The target is a glutaredoxin domain-containing protein from Flavobacteriaceae.

Target sequence: MKKSTAIILFLMLCLGQQLSAQQNQSKTTPVSEKKVMIVYGSDECHHCTDTKKYLKENNIEFVFYDIDKNQEALKEMLFKLKNANISLNNLSIPVIDKQGVIFTNDIPFEAFLKKLN

Starting binder: DEEEEDRRLAYLAATFMVIRAFKENGVDDDANKKFIVESVMEDYDKNGEFTEKAIKEIVAKLPDGYKGFVKKALKKLADKKNN

Modelled complex:
């Protein structure tokens, strides 16, 4: 147990891997003109299902990931939120990736839906 | 380092699941949220991942009213099946 704690502290102290190259990952890929909107949410979330309905009714192409069933999608969502400096404290799903622009359901829902266009 | 990135994402996932579970159940208890996240990360650091065995140990230390919804949230976190 104490040996494992020491190893963990040593790894945390090896912060040299935080070189400048990792600070600009969001700029390594150009904004794709053809990337579809990604919706991160849950099938049990009412606003998430209403968001999918709105997108379908407005013929907006999207991919939906249920972050309760897909751990890889959950990690991907969290990585994007961290890079966008979006706090988890008052986070509401769905979370949207609109061609690299990350935003959440943190305003009145009708206004949130208008941002999808 | 890939291991450090994975650990950071595990921490964020634990934090998200705990905060959401407490919010959805109308409970505002920062001390127990912190305790649960720290306990998840303790298990992760010991075993290289968060394990289902640890869920029982964590839940046993919580107030009775929290046990059900925390157990559900932690099972989602420990579940490794994707798709």
């Amino acid at each position: 147990m104490k040996k494992s704690t020491a190893i963990i502290l040593f790894l945390m102290l090896c912060l040299g891997q935080q070189l400048s190259a990792q600070q600009n990952q969001s700029k390594t890929t150009p904004v794709s003109e053809k990337k579809v909107m990604i919706v991160y949410g849950s099938d049990e979330c009412h606003h998430c299902t209403d968001t999918k309905k709105y997108l379908k009714e407005n013929n907006i192409e999207f991919v939906f990931y249920d972050i309760d069933k897909n751990q890889e999608a959950l990690k991907e969502m969290l990585f994007k939120l961290k890079n966008a400096n979006i706090s988890l404290n008052n986070l509401s799903i769905p979370v949207i990736d609109k061609q690299g622009v990350i935003f959440t359901n943190d305003i009145p829902f009708e206004a949130f839906l208008k941002k999808l266009n | 380092d890939e291991e450090e990135e994975d650990r950071r994402l595990a921490y964020l996932a634990a934090t998200f699941m705990v905060i959401r579970a407490f919010k959805e159940n109308g409970v505002d208890d920062d001390a127990n949220k912190k305790f649960i996240v720290e306990s998840v990360m303790e298990d992760y650091d010991k075993n290289g991942e968060f394990t289902e065995k640890a869920i029982k140990e964590i839940v046993a230390k919580l107030p009775d009213g929290y046990k059900g919804f925390v157990k559900k949230a932690l099972k989602k976190l420990a579940d490794k099946k994707n798709n």

Every structure and binding effect here is predicted by computer rather than measured.

## Position 81

After changing lysine 81 to isoleucine in its fourth helix, does the binder bind more or less avidly? Far less avidly, the prediction says. Lys81 only grazes target Lys69, and Ile81 has no steady partner. The binder shifts, and its Lys76 loses target Asp68 and Gln71, though these losses may not explain the drop. The start remains the running best.

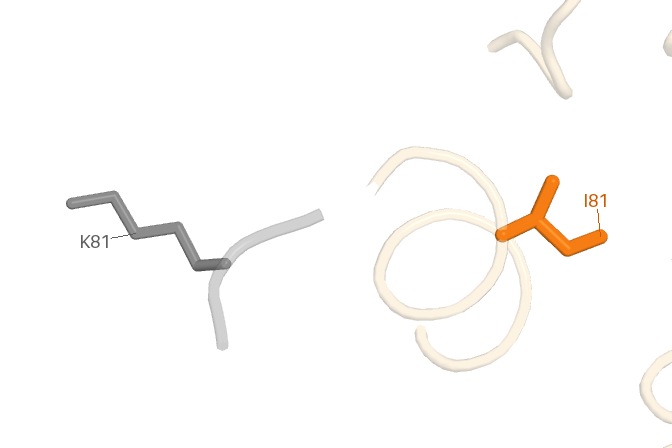
Lysine 81 to isoleucine, old side chain gray and new orange, with no target residue (otherwise blue) near enough to draw. The close-ups each come from a single predicted structure, whose polar contacts are dashed; the text follows the consensus of the predictions, so the two can differ.

## Position 5

How should glutamate 5 to tyrosine, in helix 1, rank against the running best? About level in predicted binding. Tyr5 rests on target Phe79, which glutamate only brushes, but binder Leu12 loses target Leu78 and Lys82, perhaps cancelling the gain. Glu5 stays.

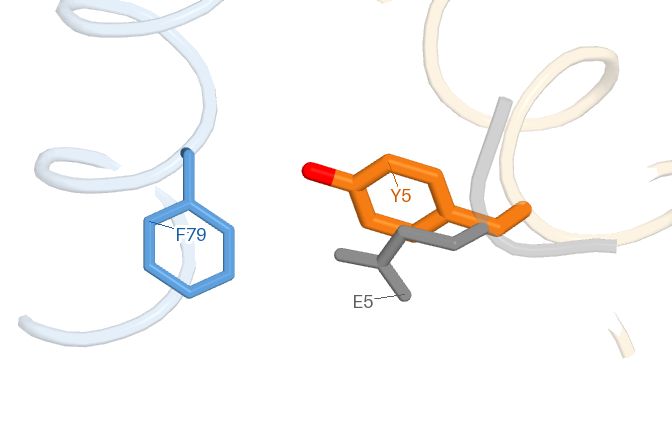
Glutamate 5 to tyrosine beside target Phe79.

## Positions 9 and 13

Do leucine 9 to tryptophan and alanine 13 to tyrosine, both in helix 1, weaken or strengthen the grip? They weaken it, as modelled. Trp9 keeps target Phe79 and adds Lys75, while Tyr13 presses on target Leu74, which alanine scarcely reaches. The binder shifts, suggesting too much bulk, but neither substitution can be blamed alone. Neither is kept.

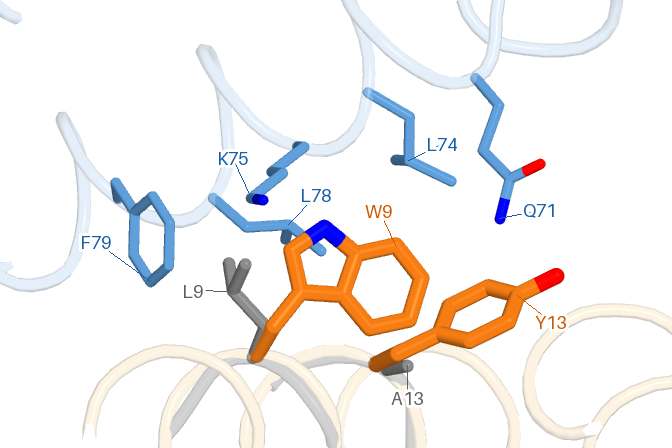
Leucine 9 to tryptophan and alanine 13 to tyrosine near target Leu74, Lys75 and Phe79.

## Positions 4 and 20

If we change glutamate 4 to lysine and arginine 20 to leucine in helix 1, does the binder hold on differently? Yes, its predicted hold is far worse, and both are dropped. Glu4 has no steady partner, whereas Arg20 forms a salt bridge with target Asp68. Losing that bridge is a plausible cause, but this design cannot be placed reliably on the target.

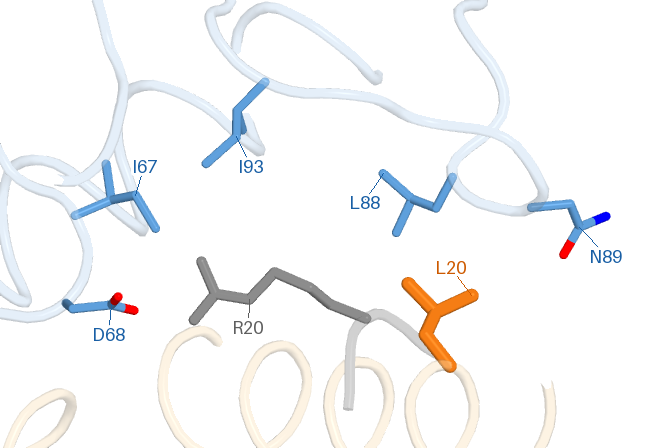
Arginine 20 to leucine, overlaid on the earlier pose near target Ile67 and Asp68.

## Positions 13 and 45

Do alanine 13 to isoleucine and, in helix 2, aspartate 45 to phenylalanine improve complementarity? No, computed binding worsens. Ile13 only skims target Leu78, and position 45 makes no lasting contact either way. The binder again shifts, hinting that position 13 suits a small residue, though that is never tested alone. The start stands.

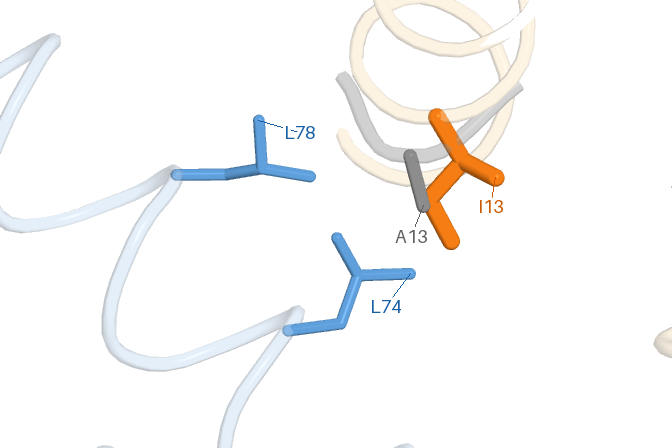
Alanine 13 to isoleucine beside target Leu74 and Leu78.

## Position 12

After leucine 12 to isoleucine in helix 1, is binding more or less avid? Less avid, by prediction. Leu12 nestles among target Leu78, Lys82 and Leu88, while isoleucine keeps only Leu78. Branching nearer the backbone probably fits this spot less well, and Leu12 stays.

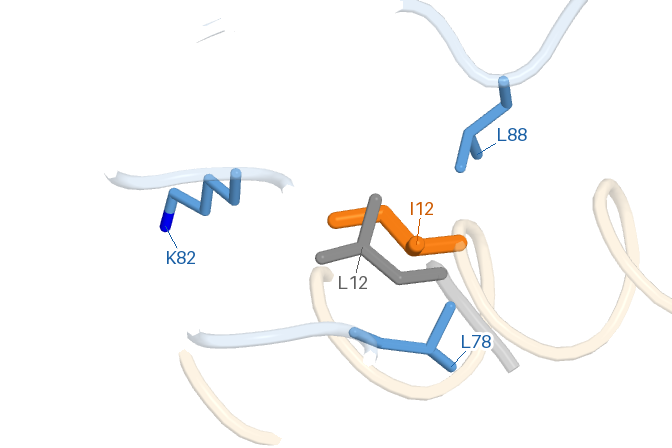
Leucine 12 to isoleucine among target Leu78, Lys82 and Leu88.

## Position 76

Where should lysine 76 to arginine, in helix 4, rank? Below the running best in predicted binding. Arginine preserves the salt bridge to target Asp68 and the backbone hydrogen bond to Gln71, and adds a bridge to target Glu44. The contacts do not explain the decline. Lys76 stays.

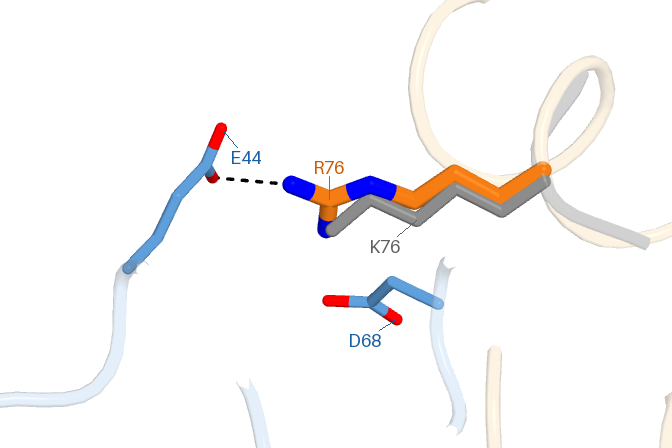
Lysine 76 to arginine with target Glu44 and Asp68.

## Position 3

Would you say glutamate 3 to aspartate weakens or strengthens the grip? Neither; the modelled grip is essentially unchanged. Early in helix 1, neither acid steadily touches the target. The start remains the running best.

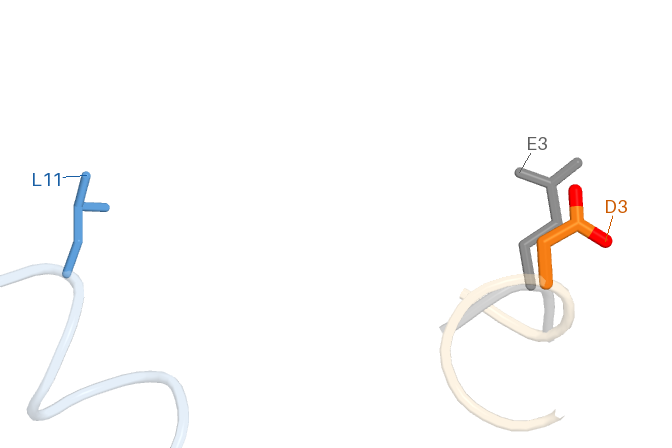
Glutamate 3 to aspartate with target Leu11.

## Positions 8 and 81

If we combine arginine 8 to leucine, in helix 1, with lysine 81 to isoleucine, does the binder hold on differently? Yes, it is predicted to hold better, and this becomes the running best. Arg8 puts a positive charge against target Lys82. Leucine removes that likely repulsion and lies against both Lys82 and target Phe79.

Ile81 still has no partner, and binder Lys76 again loses its contacts as the pose shifts. Since Ile81 alone fares far worse, the comparison credits Leu8.

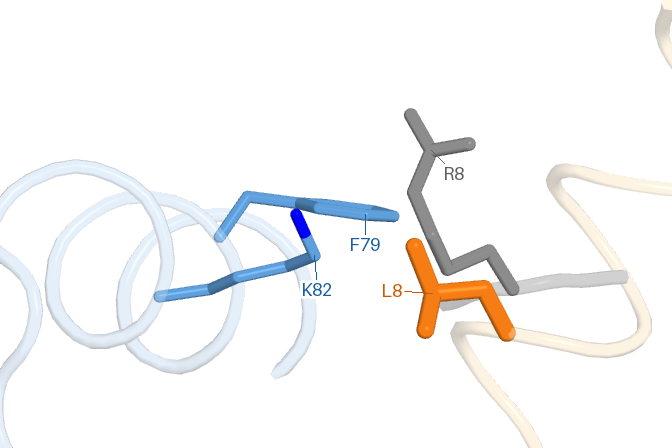
Arginine 8 to leucine beside target Phe79 and Lys82.

## Position 19

Does isoleucine 19 to alanine, in helix 1, improve complementarity? Yes, predicted binding improves, and Ala19 is carried forward. Both residues touch target Asn89, but the smaller may let that loop settle closer. Binder Lys33 gains a hydrogen bond to the Asn89 backbone, and binder Lys23 trades the backbone of target Leu91 for Ser92.

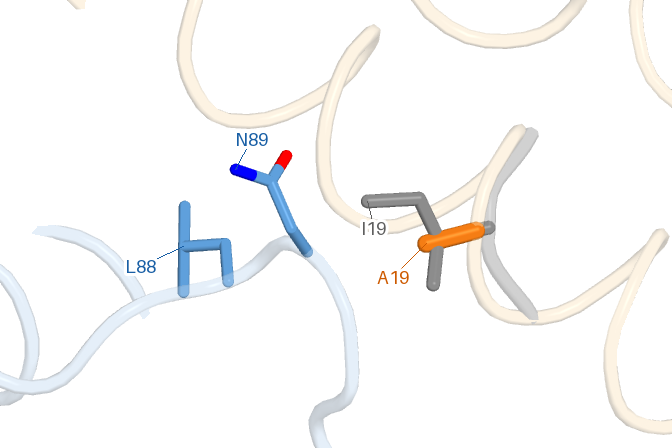
Isoleucine 19 to alanine beside target Leu88 and Asn89.

## Position 9

After leucine 9 to aspartate, does the binder bind more or less avidly? Less avidly, the model suggests. Aspartate still touches target Lys75 and Phe79 and even forms a salt bridge with Lys75. Stripping water from a short, charged side chain beside an aromatic ring probably costs more than the bridge repays. Leu9 stays.

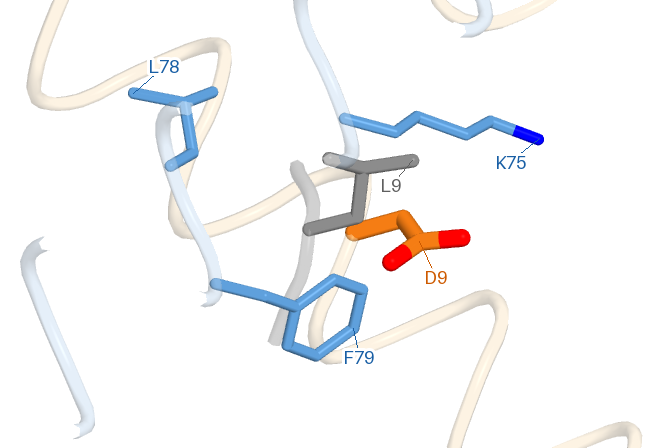
Leucine 9 to aspartate among target Lys75, Leu78 and Phe79.

## Position 1

How should aspartate 1 to asparagine rank against the running best? Level with it, as computed. Neither residue, at the tip of the binder's opening loop, has a steady target contact. The substitution is left behind.

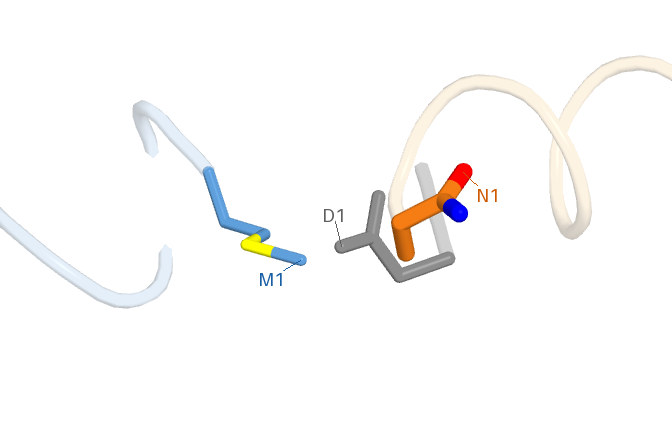
Aspartate 1 to asparagine with target Met1.

## Position 20

Can you tell whether arginine 20 to lysine weakens or strengthens the grip? It weakens the predicted grip. The charge is conserved, yet the salt bridge to target Asp68 disappears. Arginine's longer reach and forked tip appear to matter, and Arg20 stays.

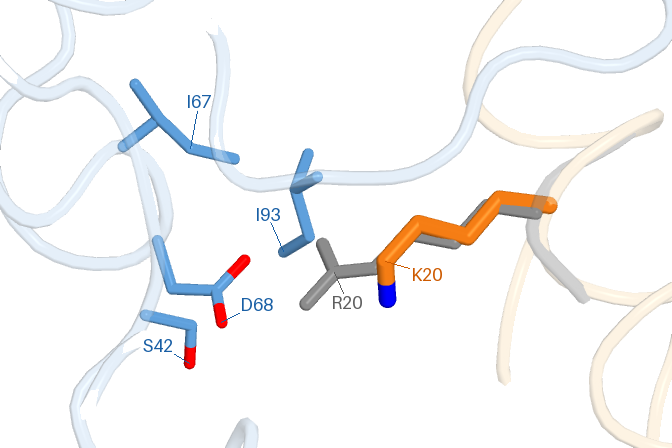
Arginine 20 to lysine near target Ile67, Asp68 and Ile93.

## Position 5 again

If we change glutamate 5 to arginine, does the binder hold on differently? Not really; the modelled hold is much as before. The salt bridge to target Lys75 goes while contact with target Phe79 persists, so that bridge seems dispensable. Glu5 stays.

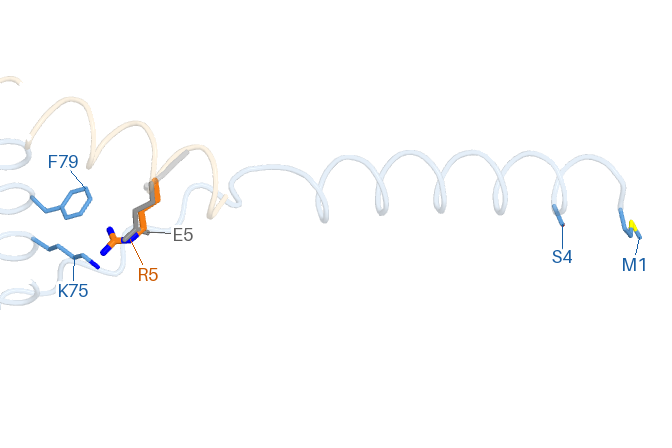
Glutamate 5 to arginine near target Lys75 and Phe79.

## Position 80

Does lysine 80 to phenylalanine, in helix 4, improve complementarity? Yes, computed binding improves. Lysine touches target Leu74 and hydrogen-bonds to the backbone of target Asp68. The ring instead lies against Gln71, Leu74, Lys75 and Leu78 of the target helix, probably burying more nonpolar surface. Binder Leu9 also gains target Leu78, and binder Phe16 gains target Leu88. Phe80 joins the running best.

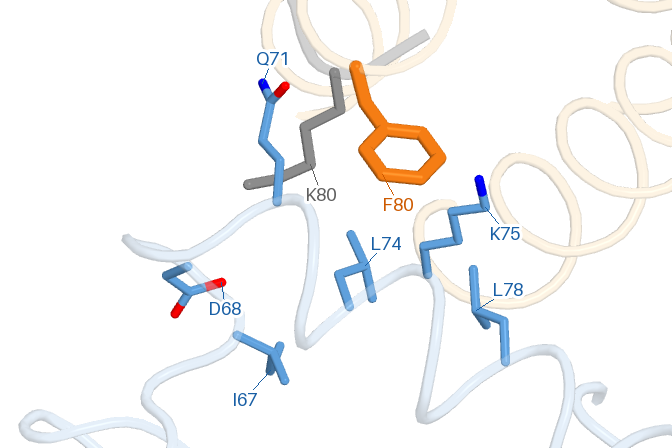
Lysine 80 to phenylalanine among target Gln71, Leu74, Lys75 and Leu78.

## Position 83

After asparagine 83 to glutamine, is binding more or less avid? Apparently neither; predicted binding looks unchanged. Either amide at the binder's tail merely brushes target Gln71, and Asn83 stays.

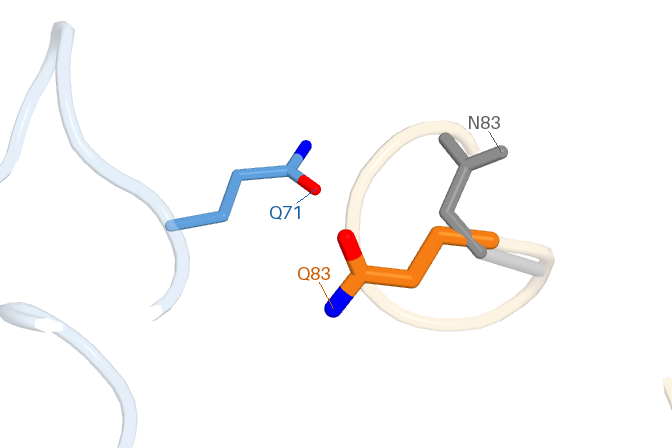
Asparagine 83 to glutamine beside target Gln71.

## Positions 5 and 9

How should glutamate 5 to glutamine with leucine 9 to arginine rank? Level with the running best, by prediction. Gln5 eases off target Phe79, while Arg9 keeps target Lys75 and Phe79 but loses Leu78. Arginine's long carbon stem may stand in for leucine as aspartate cannot. Neither substitution is kept.

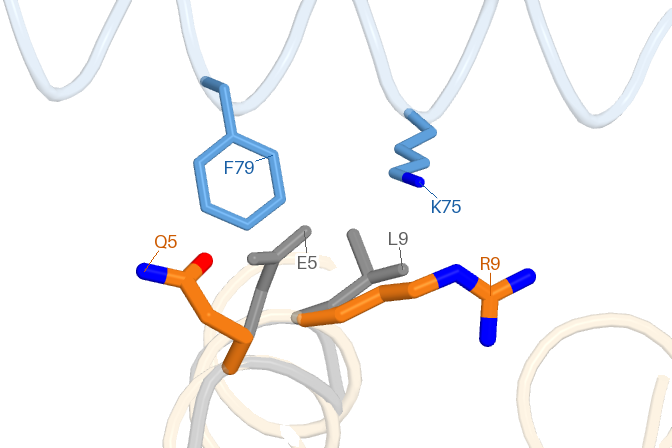
Glutamate 5 to glutamine and leucine 9 to arginine beside target Lys75 and Phe79.

## Position 9 again

Does leucine 9 to isoleucine weaken or strengthen the grip? Neither, as modelled. Isoleucine gives up target Leu78, as does binder Phe80, but retains target Lys75 and Phe79, which seems to suffice. Leu9 stays.

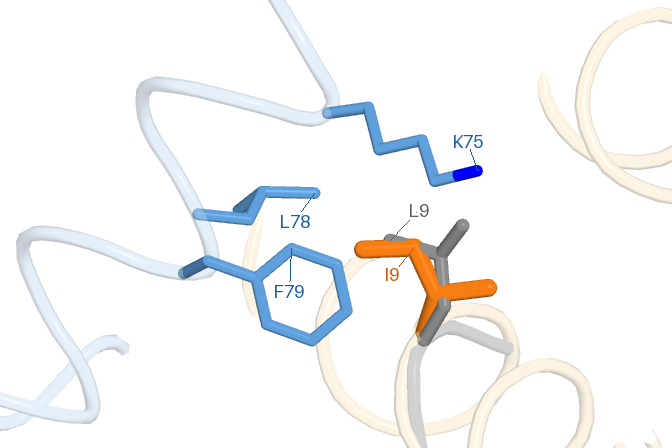
Leucine 9 to isoleucine among target Lys75, Leu78 and Phe79.

## What the predictions favor

The best design overall carries Leu8, Ala19, Phe80 and Ile81, and is predicted to bind far better than the start.

Its sequence: DEEEEDRLLAYLAATFMVARAFKENGVDDDANKKFIVESVMEDYDKNGEFTEKAIKEIVAKLPDGYKGFVKKALKKLADFINN

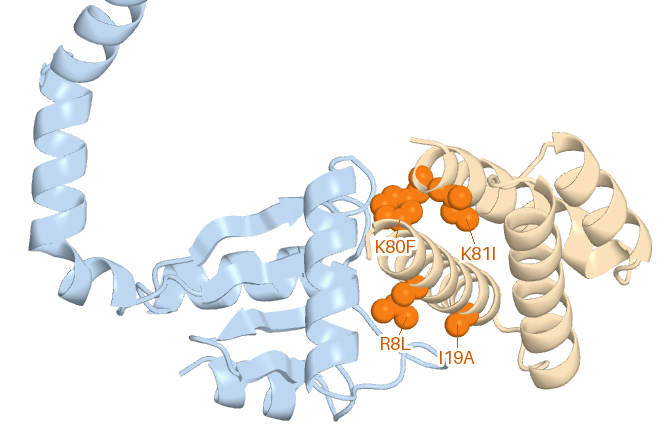
The final complex, target pale blue and binder pale orange, with substituted side chains as orange spheres.

So what does this target want? The predictions favor a nonpolar face against its helix from Leu74 to Lys82. On the binder, that means leucine rather than arginine at 8, leucine rather than isoleucine at 12, and phenylalanine at 80, alongside the broadly packed but never varied Phe16. Position 9 accepts leucine or isoleucine, and arginine at least in company with Gln5.

At the edges, they favor arginine at 20 to reach target Asp68, and a small residue at 19, with binder Lys23 and Lys33 hydrogen-bonding to the target loop from Asn89 to Ser92. Binder positions 1, 3, 5 and 83 appear indifferent to the substitutions tried. The predictions count against aspartate at 9, lysine at 20, arginine at 76, isoleucine at 81 on its own and, less certainly, bulk at 13.